Interviewer: The target is a putative metal-binding protein from bacteria.

Target sequence: MQKTIFQLERLTCPSCINKIETVLNEHIGVEEVYVFFNSSKVKVGFDPSKVEINQLESVIKSIGFAVVS

Starting antibody, numbered sequentially along each chain: VH: EVQLVESGGGLVQPGGSLRLSCAASGYTFSIRYLNWVRQAPGKGLEWVGWIKVRKGSPTYAADFKRRFTFSLDTSKSTAYLQMNSLRAEDTAVYYCAKFGGPEGAIKTSMDVWGQGTLVTVSS VL: DIQLTQSPSSLSASVGDRVTITCSASQDVDILLNWYQQKPGKAPKVLIYFANRLQSGVPSRFSGSGSGTDFTLTISSLQPEDFATYYCQQTYYPPVTFGQGTKVEIK

Predicted complex (target, then binder):
Amino acid sequence: MQKTIFQLERLTCPSCINKIETVLNEHIGVEEVYVFFNSSKVKVGFDPSKVEINQLESVIKSIGFAVVS
Amino acid sequence: EVQLVESGGGLVQPGGSLRLSCAASGYTFSIRYLNWVRQAPGKGLEWVGWIKVRKGSPTYAADFKRRFTFSLDTSKSTAYLQMNSLRAEDTAVYYCAKFGGPEGAIKTSMDVWGQGTLVTVSS
Amino acid sequence: DIQLTQSPSSLSASVGDRVTITCSASQDVDILLNWYQQKPGKAPKVLIYFANRLQSGVPSRFSGSGSGTDFTLTISSLQPEDFATYYCQQTYYPPVTFGQGTKVEIK
């Protein structure tokens, strides 16, 4: 399992935690998801043989959240 | 609406083993994480770990990692806690609880708990 | 591991009193701090999630505040059914941890 942290633009809704967690947890290869509201970070544990970091970033963007890094 | 019922508690000697059950009923589709939490008599709450229901992936608190095992029987909507090498300090009421909340968040709070099952470890 | 310390460990109060319980985290837990009520012989019941959001069906006299490391549960006018033990809990990062509890007793 490999881990990465995405920095998002500032989250303004606590319900966004659920949206991000749900979509990422349903993706093939994703093993852990932690969303940090105050710092607007998303920590993802994943199997690198099943998914790449760029794919995870694209998922976050596709549901309406801007990824800074 | 979800309901959780623990069973399988009882008296066991030190070094013994016991398997607890957590039977789920109602809208069980909403259960994504099933937690085990224990409470020693007169003491506070202690998280034992969780299992992700869809993947069957367990996570344990460090103290339990080698002695306790989570499993699922999805055909019975039941989770299990296998406890081995039991010690007197494992005496507690064991609860199962699910994450959830009114906004549908996955890891918000433990919004449904069972009533608990007592495990007593003594000579 | 993230340690949660509640204050006070116990208190005595009268019906109608305003009660304040604090929870201090050993490190930042963001808003991922919940409050539970537990009565003798019963499972815990969630009151507050995400630091300040009221669980459905919980009376509005309960409120939560705080972010980061310092959190407060307030009962604005204590009722007879509120005599219980209260726990804070963080779900920021595993292991999930609880405060040691605060027992609220009738004076």

Designer: All structures here, and every gain, loss or tie in binding, are computed rather than measured.

Interviewer: The first step makes heavy-chain substitutions Y to H at position 33, K to I at 55, G to T at 104 and K to V at 107. Y33 grazes target N25, K55 hydrogen-bonds to target V30's backbone, and G104 has no steady partner. K107, in CDR-H3, salt-bridges target E21 and contacts V33 and Y34. Would dropping this variant mean missing a better binder?

Designer: No, predicted binding falls sharply, and no reliable pose emerges. Losing both lysines' polar contacts may contribute.

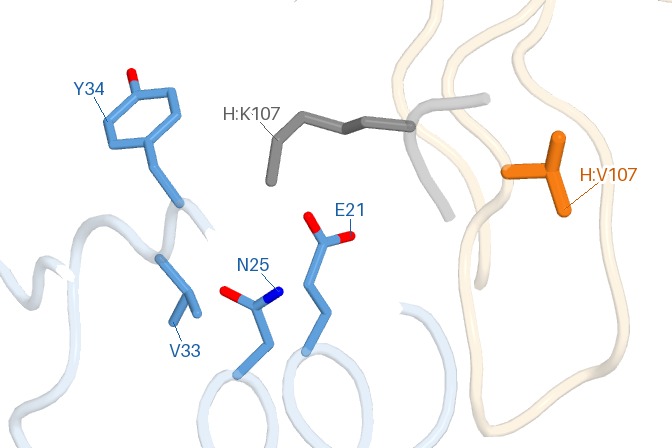
Heavy-chain K to V at 107, overlaid on the earlier pose near target E21, V33 and Y34, with the old side chain gray, the new orange and target residues blue. Here and below, any dashes link polar atoms that lie close in one sampled model; only those that persist from model to model count as bonds in the text.

Interviewer: Next come heavy-chain K to S at 52 and G to Q at 104, with light-chain I to F at 31 and Y to E at 93. K52 bonds to target E31's backbone, I31 rests against target P14, I17 and F37, and Y93 against target Y34. Should I expect a boost?

Designer: No, expect a steep decline. The model cannot place this variant confidently, and no single substitution can be blamed.

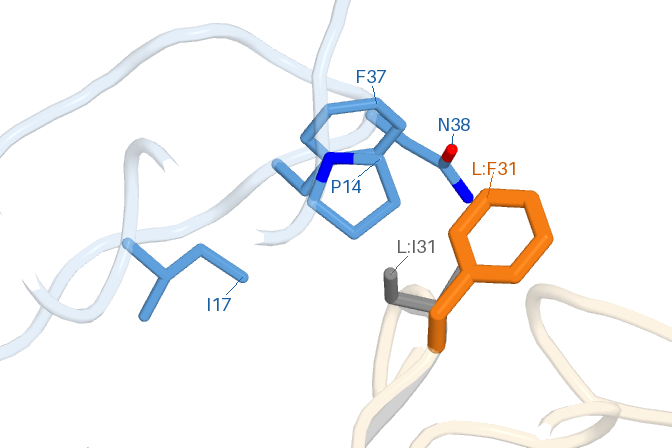
Light-chain I to F at 31, overlaid on the earlier pose near target P14, I17 and F37.

Interviewer: Take heavy-chain F to S at 29 and A to P at 105, both without steady contacts, plus light-chain Y to L at 92 and P to W at 94. Those CDR-L3 residues touch target F36 and Y34, respectively. Is that favourable?

Designer: It is predicted to be neutral. L92 covers both target rings and W94 hydrogen-bonds to target E32 and Y34, but losses elsewhere may offset this. The starting design stays.

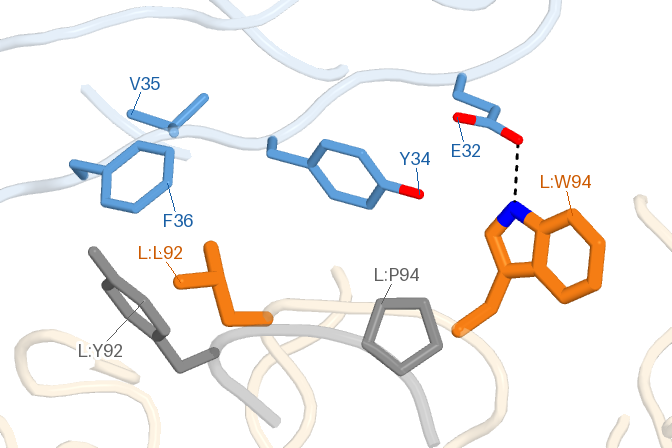
Light-chain Y to L at 92 and P to W at 94, with target E32, Y34 and F36.

Interviewer: Heavy-chain I106, in CDR-H3, leans on target E21 and T22. Would I miss a better binder by skipping I to G at position 106?

Designer: Yes, keep it; predicted binding improves, making this the best design so far. Glycine only brushes the helix, while heavy-chain E103 reaches target S15 and K107's backbone bonds to target E21. Removing bulk probably lets the loop settle against this polar surface.

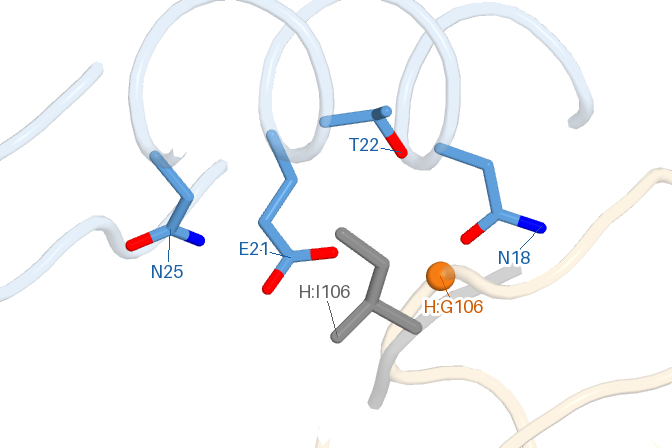
Heavy-chain I to G at 106, with target N18, E21 and T22.

Interviewer: Light-chain L32, in CDR-L1, touches target I17. Should L to Y at position 32 boost binding?

Designer: No, expect a large drop, with no dependable pose. The larger ring may not fit these surroundings, so leucine stays.

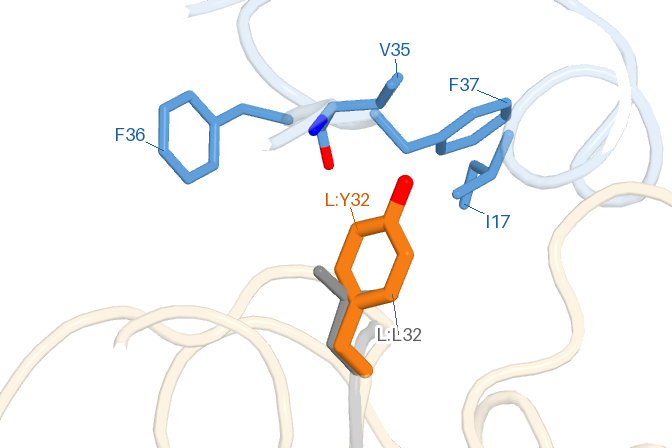
Light-chain L to Y at 32, overlaid on the earlier pose near target I17 and V35.

Interviewer: Now that substitution joins light-chain Y to L at 92, and heavy-chain K to R at 107 and T to V at 108. Y92 touches target F36, K107 holds target E21 and V33, and T108 hydrogen-bonds to target N18. Is the combination favourable?

Designer: Yes, strongly so in the prediction, and it becomes the best design so far. Y32 lies against target I17 and V35 and bonds to V35's backbone. R107 keeps the hydrogen bonds to target E21 and V33, L92 keeps target F36, and V108 only skims target N18. Since tyrosine alone fares badly, its fit seems to depend on its companions, though none can be credited individually.

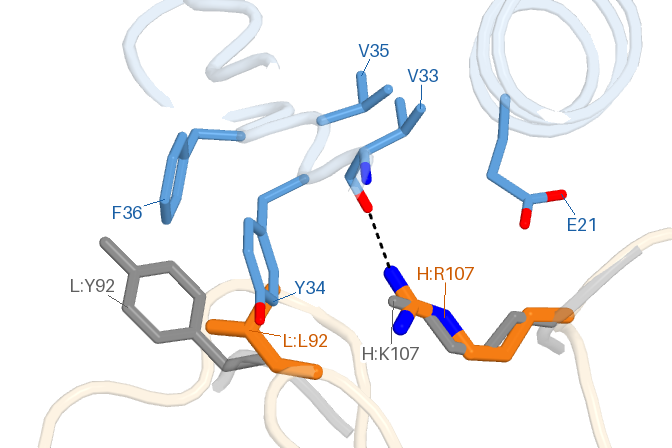
Heavy-chain K to R at 107 and light-chain Y to L at 92, with target E21, V33 and F36.

Interviewer: The next step has heavy-chain R to P at 32, Y to R at 33 and R to A at 107, plus light-chain Y to A at 93. R32 salt-bridges target E26, Y33 bonds to target E21 and N25, R107 to E21 and V33, and Y93 covers target Y34 and F36. Would dropping it cost me a better binder?

Designer: No, modelled binding is far weaker. The pose shifts and all three heavy-chain positions disengage, while A93 retains only target Y34. Probably too many anchors go at once.

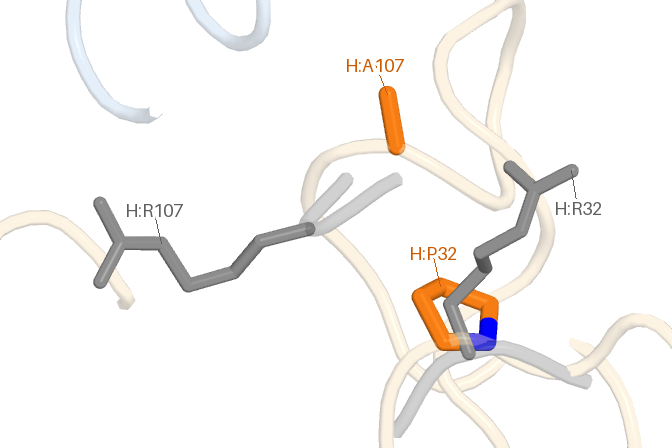
Heavy-chain R to A at 107 and R to P at 32, with the old binder overlaid on the new pose and no target residue close enough to draw.

Interviewer: Light-chain D30, in CDR-L1, nestles against target F36, F37 and N38, bonding to the backbone of the last two. Should I expect a gain from D to L at position 30?

Designer: No, expect a severe decline. The antibody docks differently, with L30 just grazing target Q55. Leucine's side chain cannot accept hydrogen bonds, which this spot apparently needs.

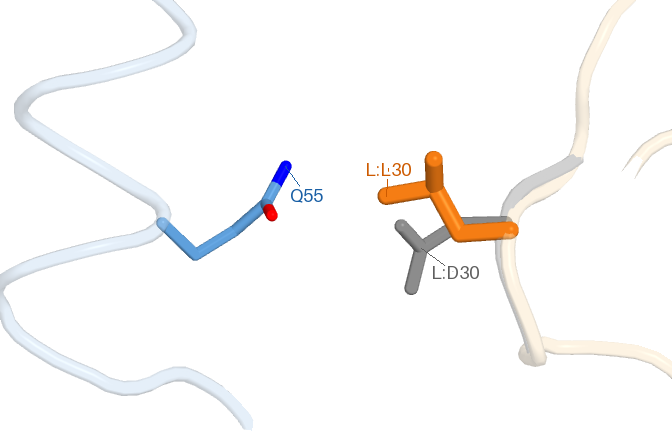
Light-chain D to L at 30, with the old binder overlaid on the new pose near target Q55.

Interviewer: Its neighbour I31 sits against target P14, I17 and F37. Is light-chain I to G at position 31 favourable?

Designer: No, it is predicted to be very unfavourable. Glycine merely brushes target N38, and light-chain D30's new bonds to target S39 don't compensate. The hydrophobic patch is probably left uncovered.

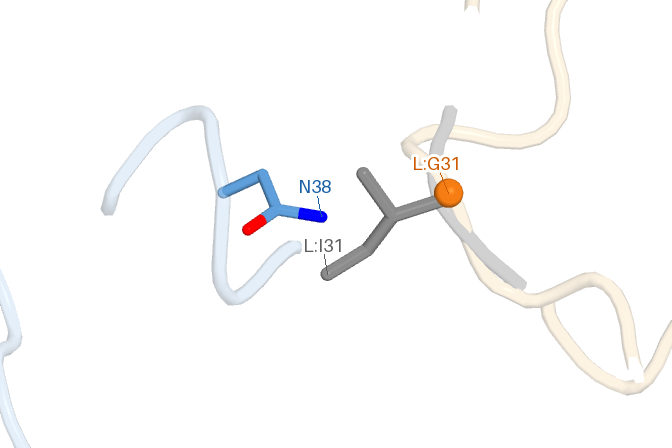
Light-chain I to G at 31, with the old binder overlaid on the new pose near target N38.

Interviewer: Light-chain F50, in CDR-L2, also meets target P14 and I17. Would discarding F to Y at position 50 lose a better binder?

Designer: No, computed binding drops heavily. The pose moves and Y50 has no lasting contact. An added hydroxyl may be hard to bury against these nonpolar residues.

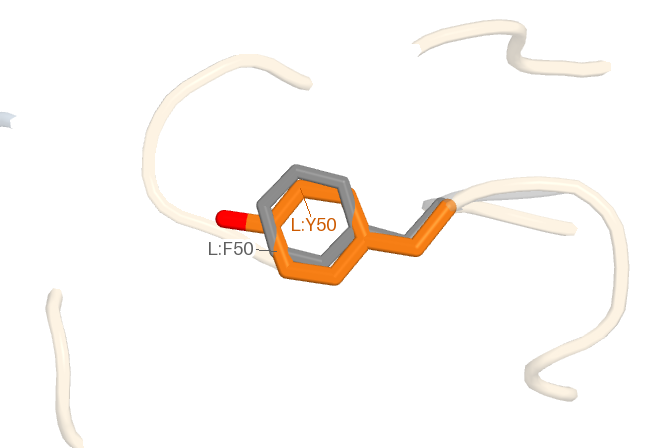
Light-chain F to Y at 50, with the old binder overlaid on the new pose and no target residue within drawing range.

Interviewer: Light-chain Y93 spans target Y34 and F36. Should Y to S at position 93 strengthen binding?

Designer: No, expect a decline. Serine scarcely reaches target Y34, and heavy-chain Y33 loses target E21 and N25. A small side chain presumably cannot span the two rings.

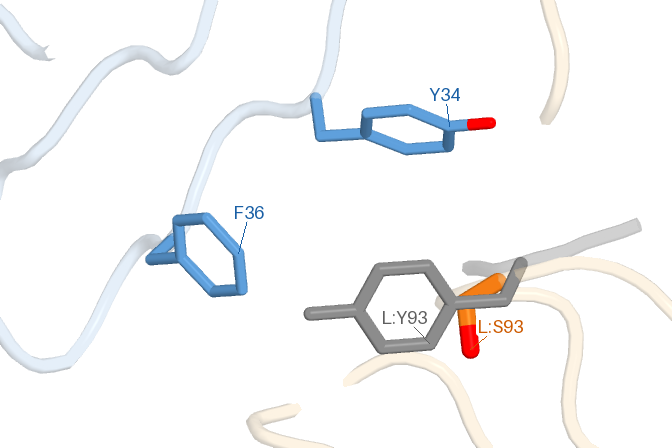
Light-chain Y to S at 93, with target Y34 and F36.

Interviewer: Heavy-chain R32, in CDR-H1, pairs with target E26. Is R to H at position 32 favourable?

Designer: No, the prediction is far worse, with a different pose and no steady contact for H32. Histidine is shorter and mostly uncharged, so it is unlikely to sustain the salt bridge.

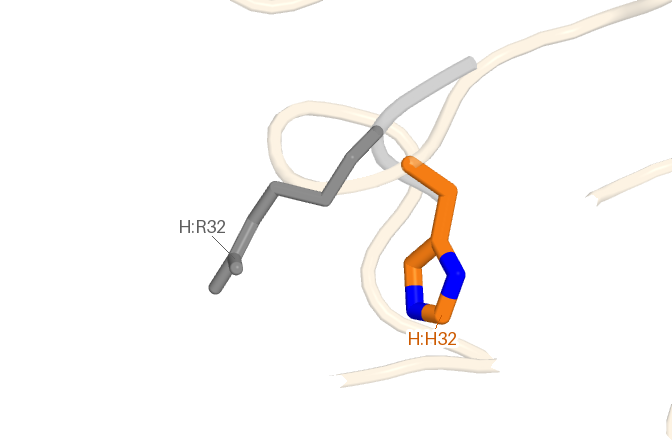
Heavy-chain R to H at 32, with the old binder overlaid on the new pose and no target residue near enough to show.

Interviewer: Consider heavy-chain R to Y at 32, R to S at 54, G to I at 106 and R to K at 107. R32 and R54 salt-bridge target E26, G106's backbone bonds to target N18, and R107 holds target E21 and V33. Would dropping this forfeit a better binder?

Designer: No, predicted binding declines. None of the replacements holds a steady contact. Lost charge pairing and restored bulk at 106 are both plausible causes.

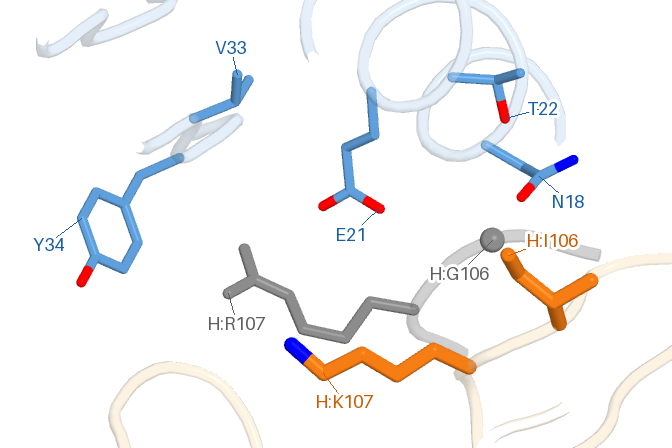
Heavy-chain R to K at 107 and G to I at 106, with target N18, E21, T22 and V33.

Interviewer: Heavy-chain Y33, in CDR-H1, hydrogen-bonds to target E21 and N25. Should I expect a boost from Y to H at position 33 alone?

Designer: No, expect weaker binding. H33 loses both partners, and the neighbouring salt bridge to target E26 goes too. Tyrosine's reach and hydroxyl probably suit this stretch of helix.

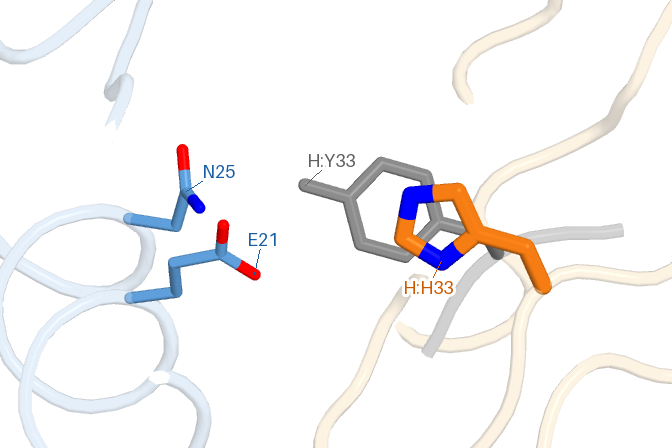
Heavy-chain Y to H at 33, with target E21 and N25.

Interviewer: Back at light-chain Y93, over target Y34 and F36, is Y to V at position 93 favourable?

Designer: No, it is predicted to be much worse. Valine keeps target Y34 but not F36, suggesting hydrophobicity alone is insufficient.

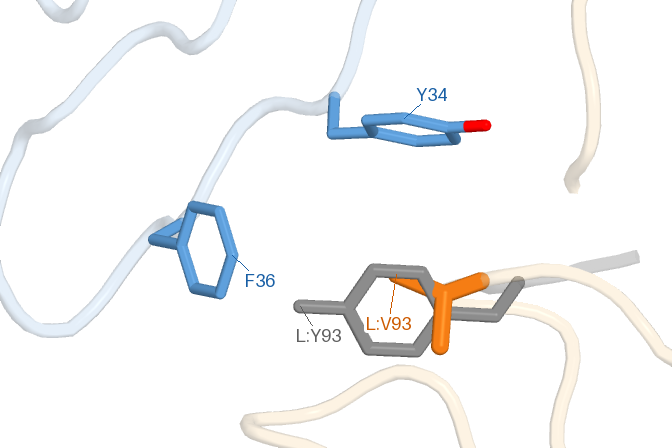
Light-chain Y to V at 93, with target Y34 and F36.

Interviewer: This step combines heavy-chain E to D at 103 with light-chain Y to R at 32, R to F at 53 and L to A at 92. E103 contacts target S15 and N18, Y32 target I17 and V35, R53 target P14, and L92 target F36. Would I miss a better binder without it?

Designer: No, modelled binding weakens. R32 gains a salt bridge to target E21 and F53 keeps target P14, but D103 and A92 make only glancing contact. Heavy-chain Y33 also loses target E21, so the new bridge may simply trade one partner for another.

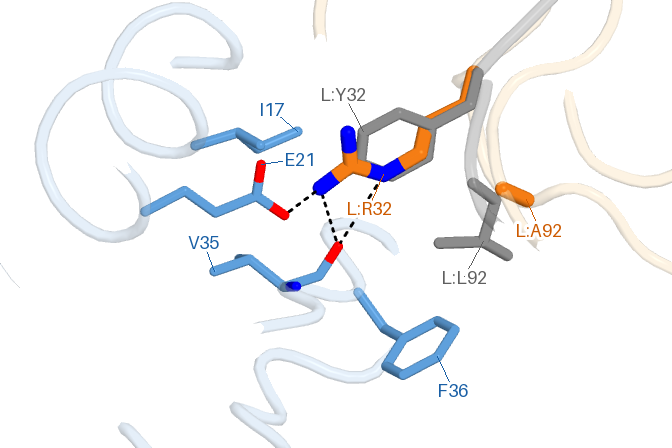
Light-chain Y to R at 32 and L to A at 92, with target I17, E21, V35 and F36.

Interviewer: Should light-chain Y to I at position 93, again replacing the ring over target Y34 and F36, boost binding?

Designer: No, expect a large decline. Like valine, isoleucine holds only target Y34. Tyrosine's broad ring seems to matter, though the contacts don't explain why serine suffers less.

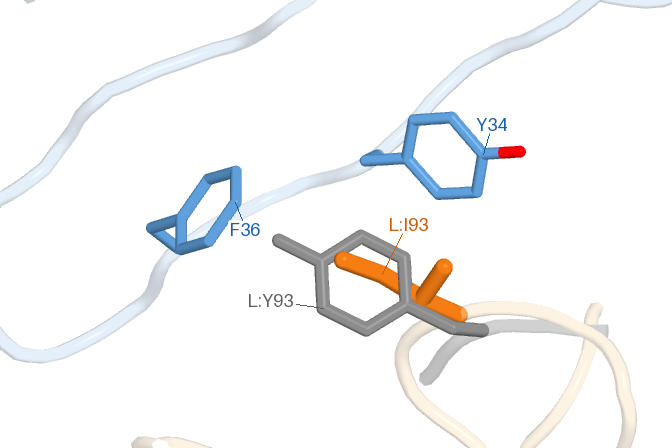
Light-chain Y to I at 93, with target Y34 and F36.

Interviewer: Take heavy-chain Y to R at 33 and R to N at 107, both at target E21, with light-chain I to Y at 31 and L to G at 92. I31 covers target P14, I17 and F37, and L92 target F36. Is that favourable?

Designer: No, it is computed to be far worse, with no trustworthy pose. Disturbing polar and hydrophobic anchors together is the likely reason.

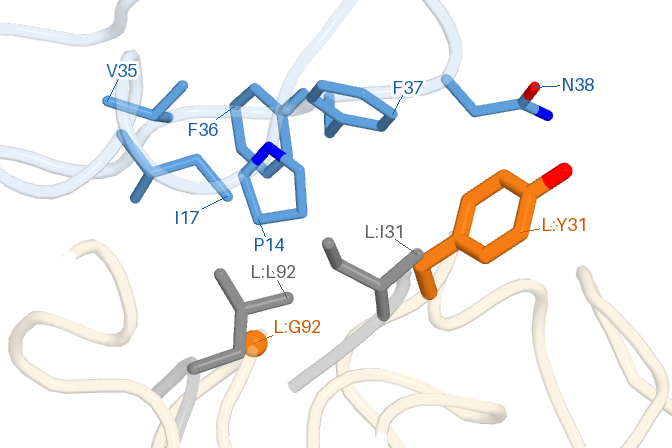
Light-chain I to Y at 31 and L to G at 92, with target P14, I17, F36 and F37.

Interviewer: Which design is best overall?

Designer: The one from step six, predicted to bind far better than the start, with a confidently modelled interface. It carries heavy-chain I to G at 106, K to R at 107 and T to V at 108, plus light-chain L to Y at 32 and Y to L at 92.

Final sequence: VH: EVQLVESGGGLVQPGGSLRLSCAASGYTFSIRYLNWVRQAPGKGLEWVGWIKVRKGSPTYAADFKRRFTFSLDTSKSTAYLQMNSLRAEDTAVYYCAKFGGPEGAGRVSMDVWGQGTLVTVSS VL: DIQLTQSPSSLSASVGDRVTITCSASQDVDIYLNWYQQKPGKAPKVLIYFANRLQSGVPSRFSGSGSGTDFTLTISSLQPEDFATYYCQQTLYPPVTFGQGTKVEIK

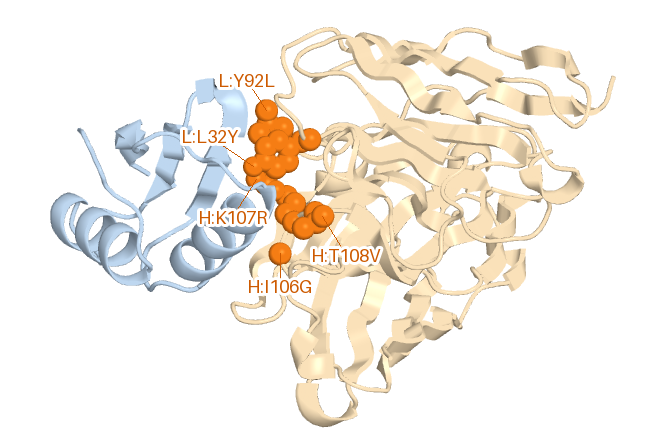
The final complex, target pale blue and binder pale orange, with side chains that differ from the start as orange spheres.

Interviewer: What does this target want from a binder?

Designer: The predictions favour a polar heavy-chain grip on the target's helix: arginine at 32 and 54 for target E26, tyrosine at 33 for target E21 and N25, and glycine at 106 to let CDR-H3 approach. Heavy-chain K52, K55 and R107 add hydrogen bonds to the target's backbone.

On the light chain, they favour I31 and F50 against target P14 and I17, D30 for the backbone of target F37 and N38, and Y93 across target Y34 and F36. Light-chain Y32 is favoured only with its accompanying substitutions.

They argue against bulk at heavy-chain 106 and histidine at heavy-chain 32 or 33. On the light chain, they disfavour leucine at 30, glycine at 31, a hydroxyl at 50 and removing the ring at 93.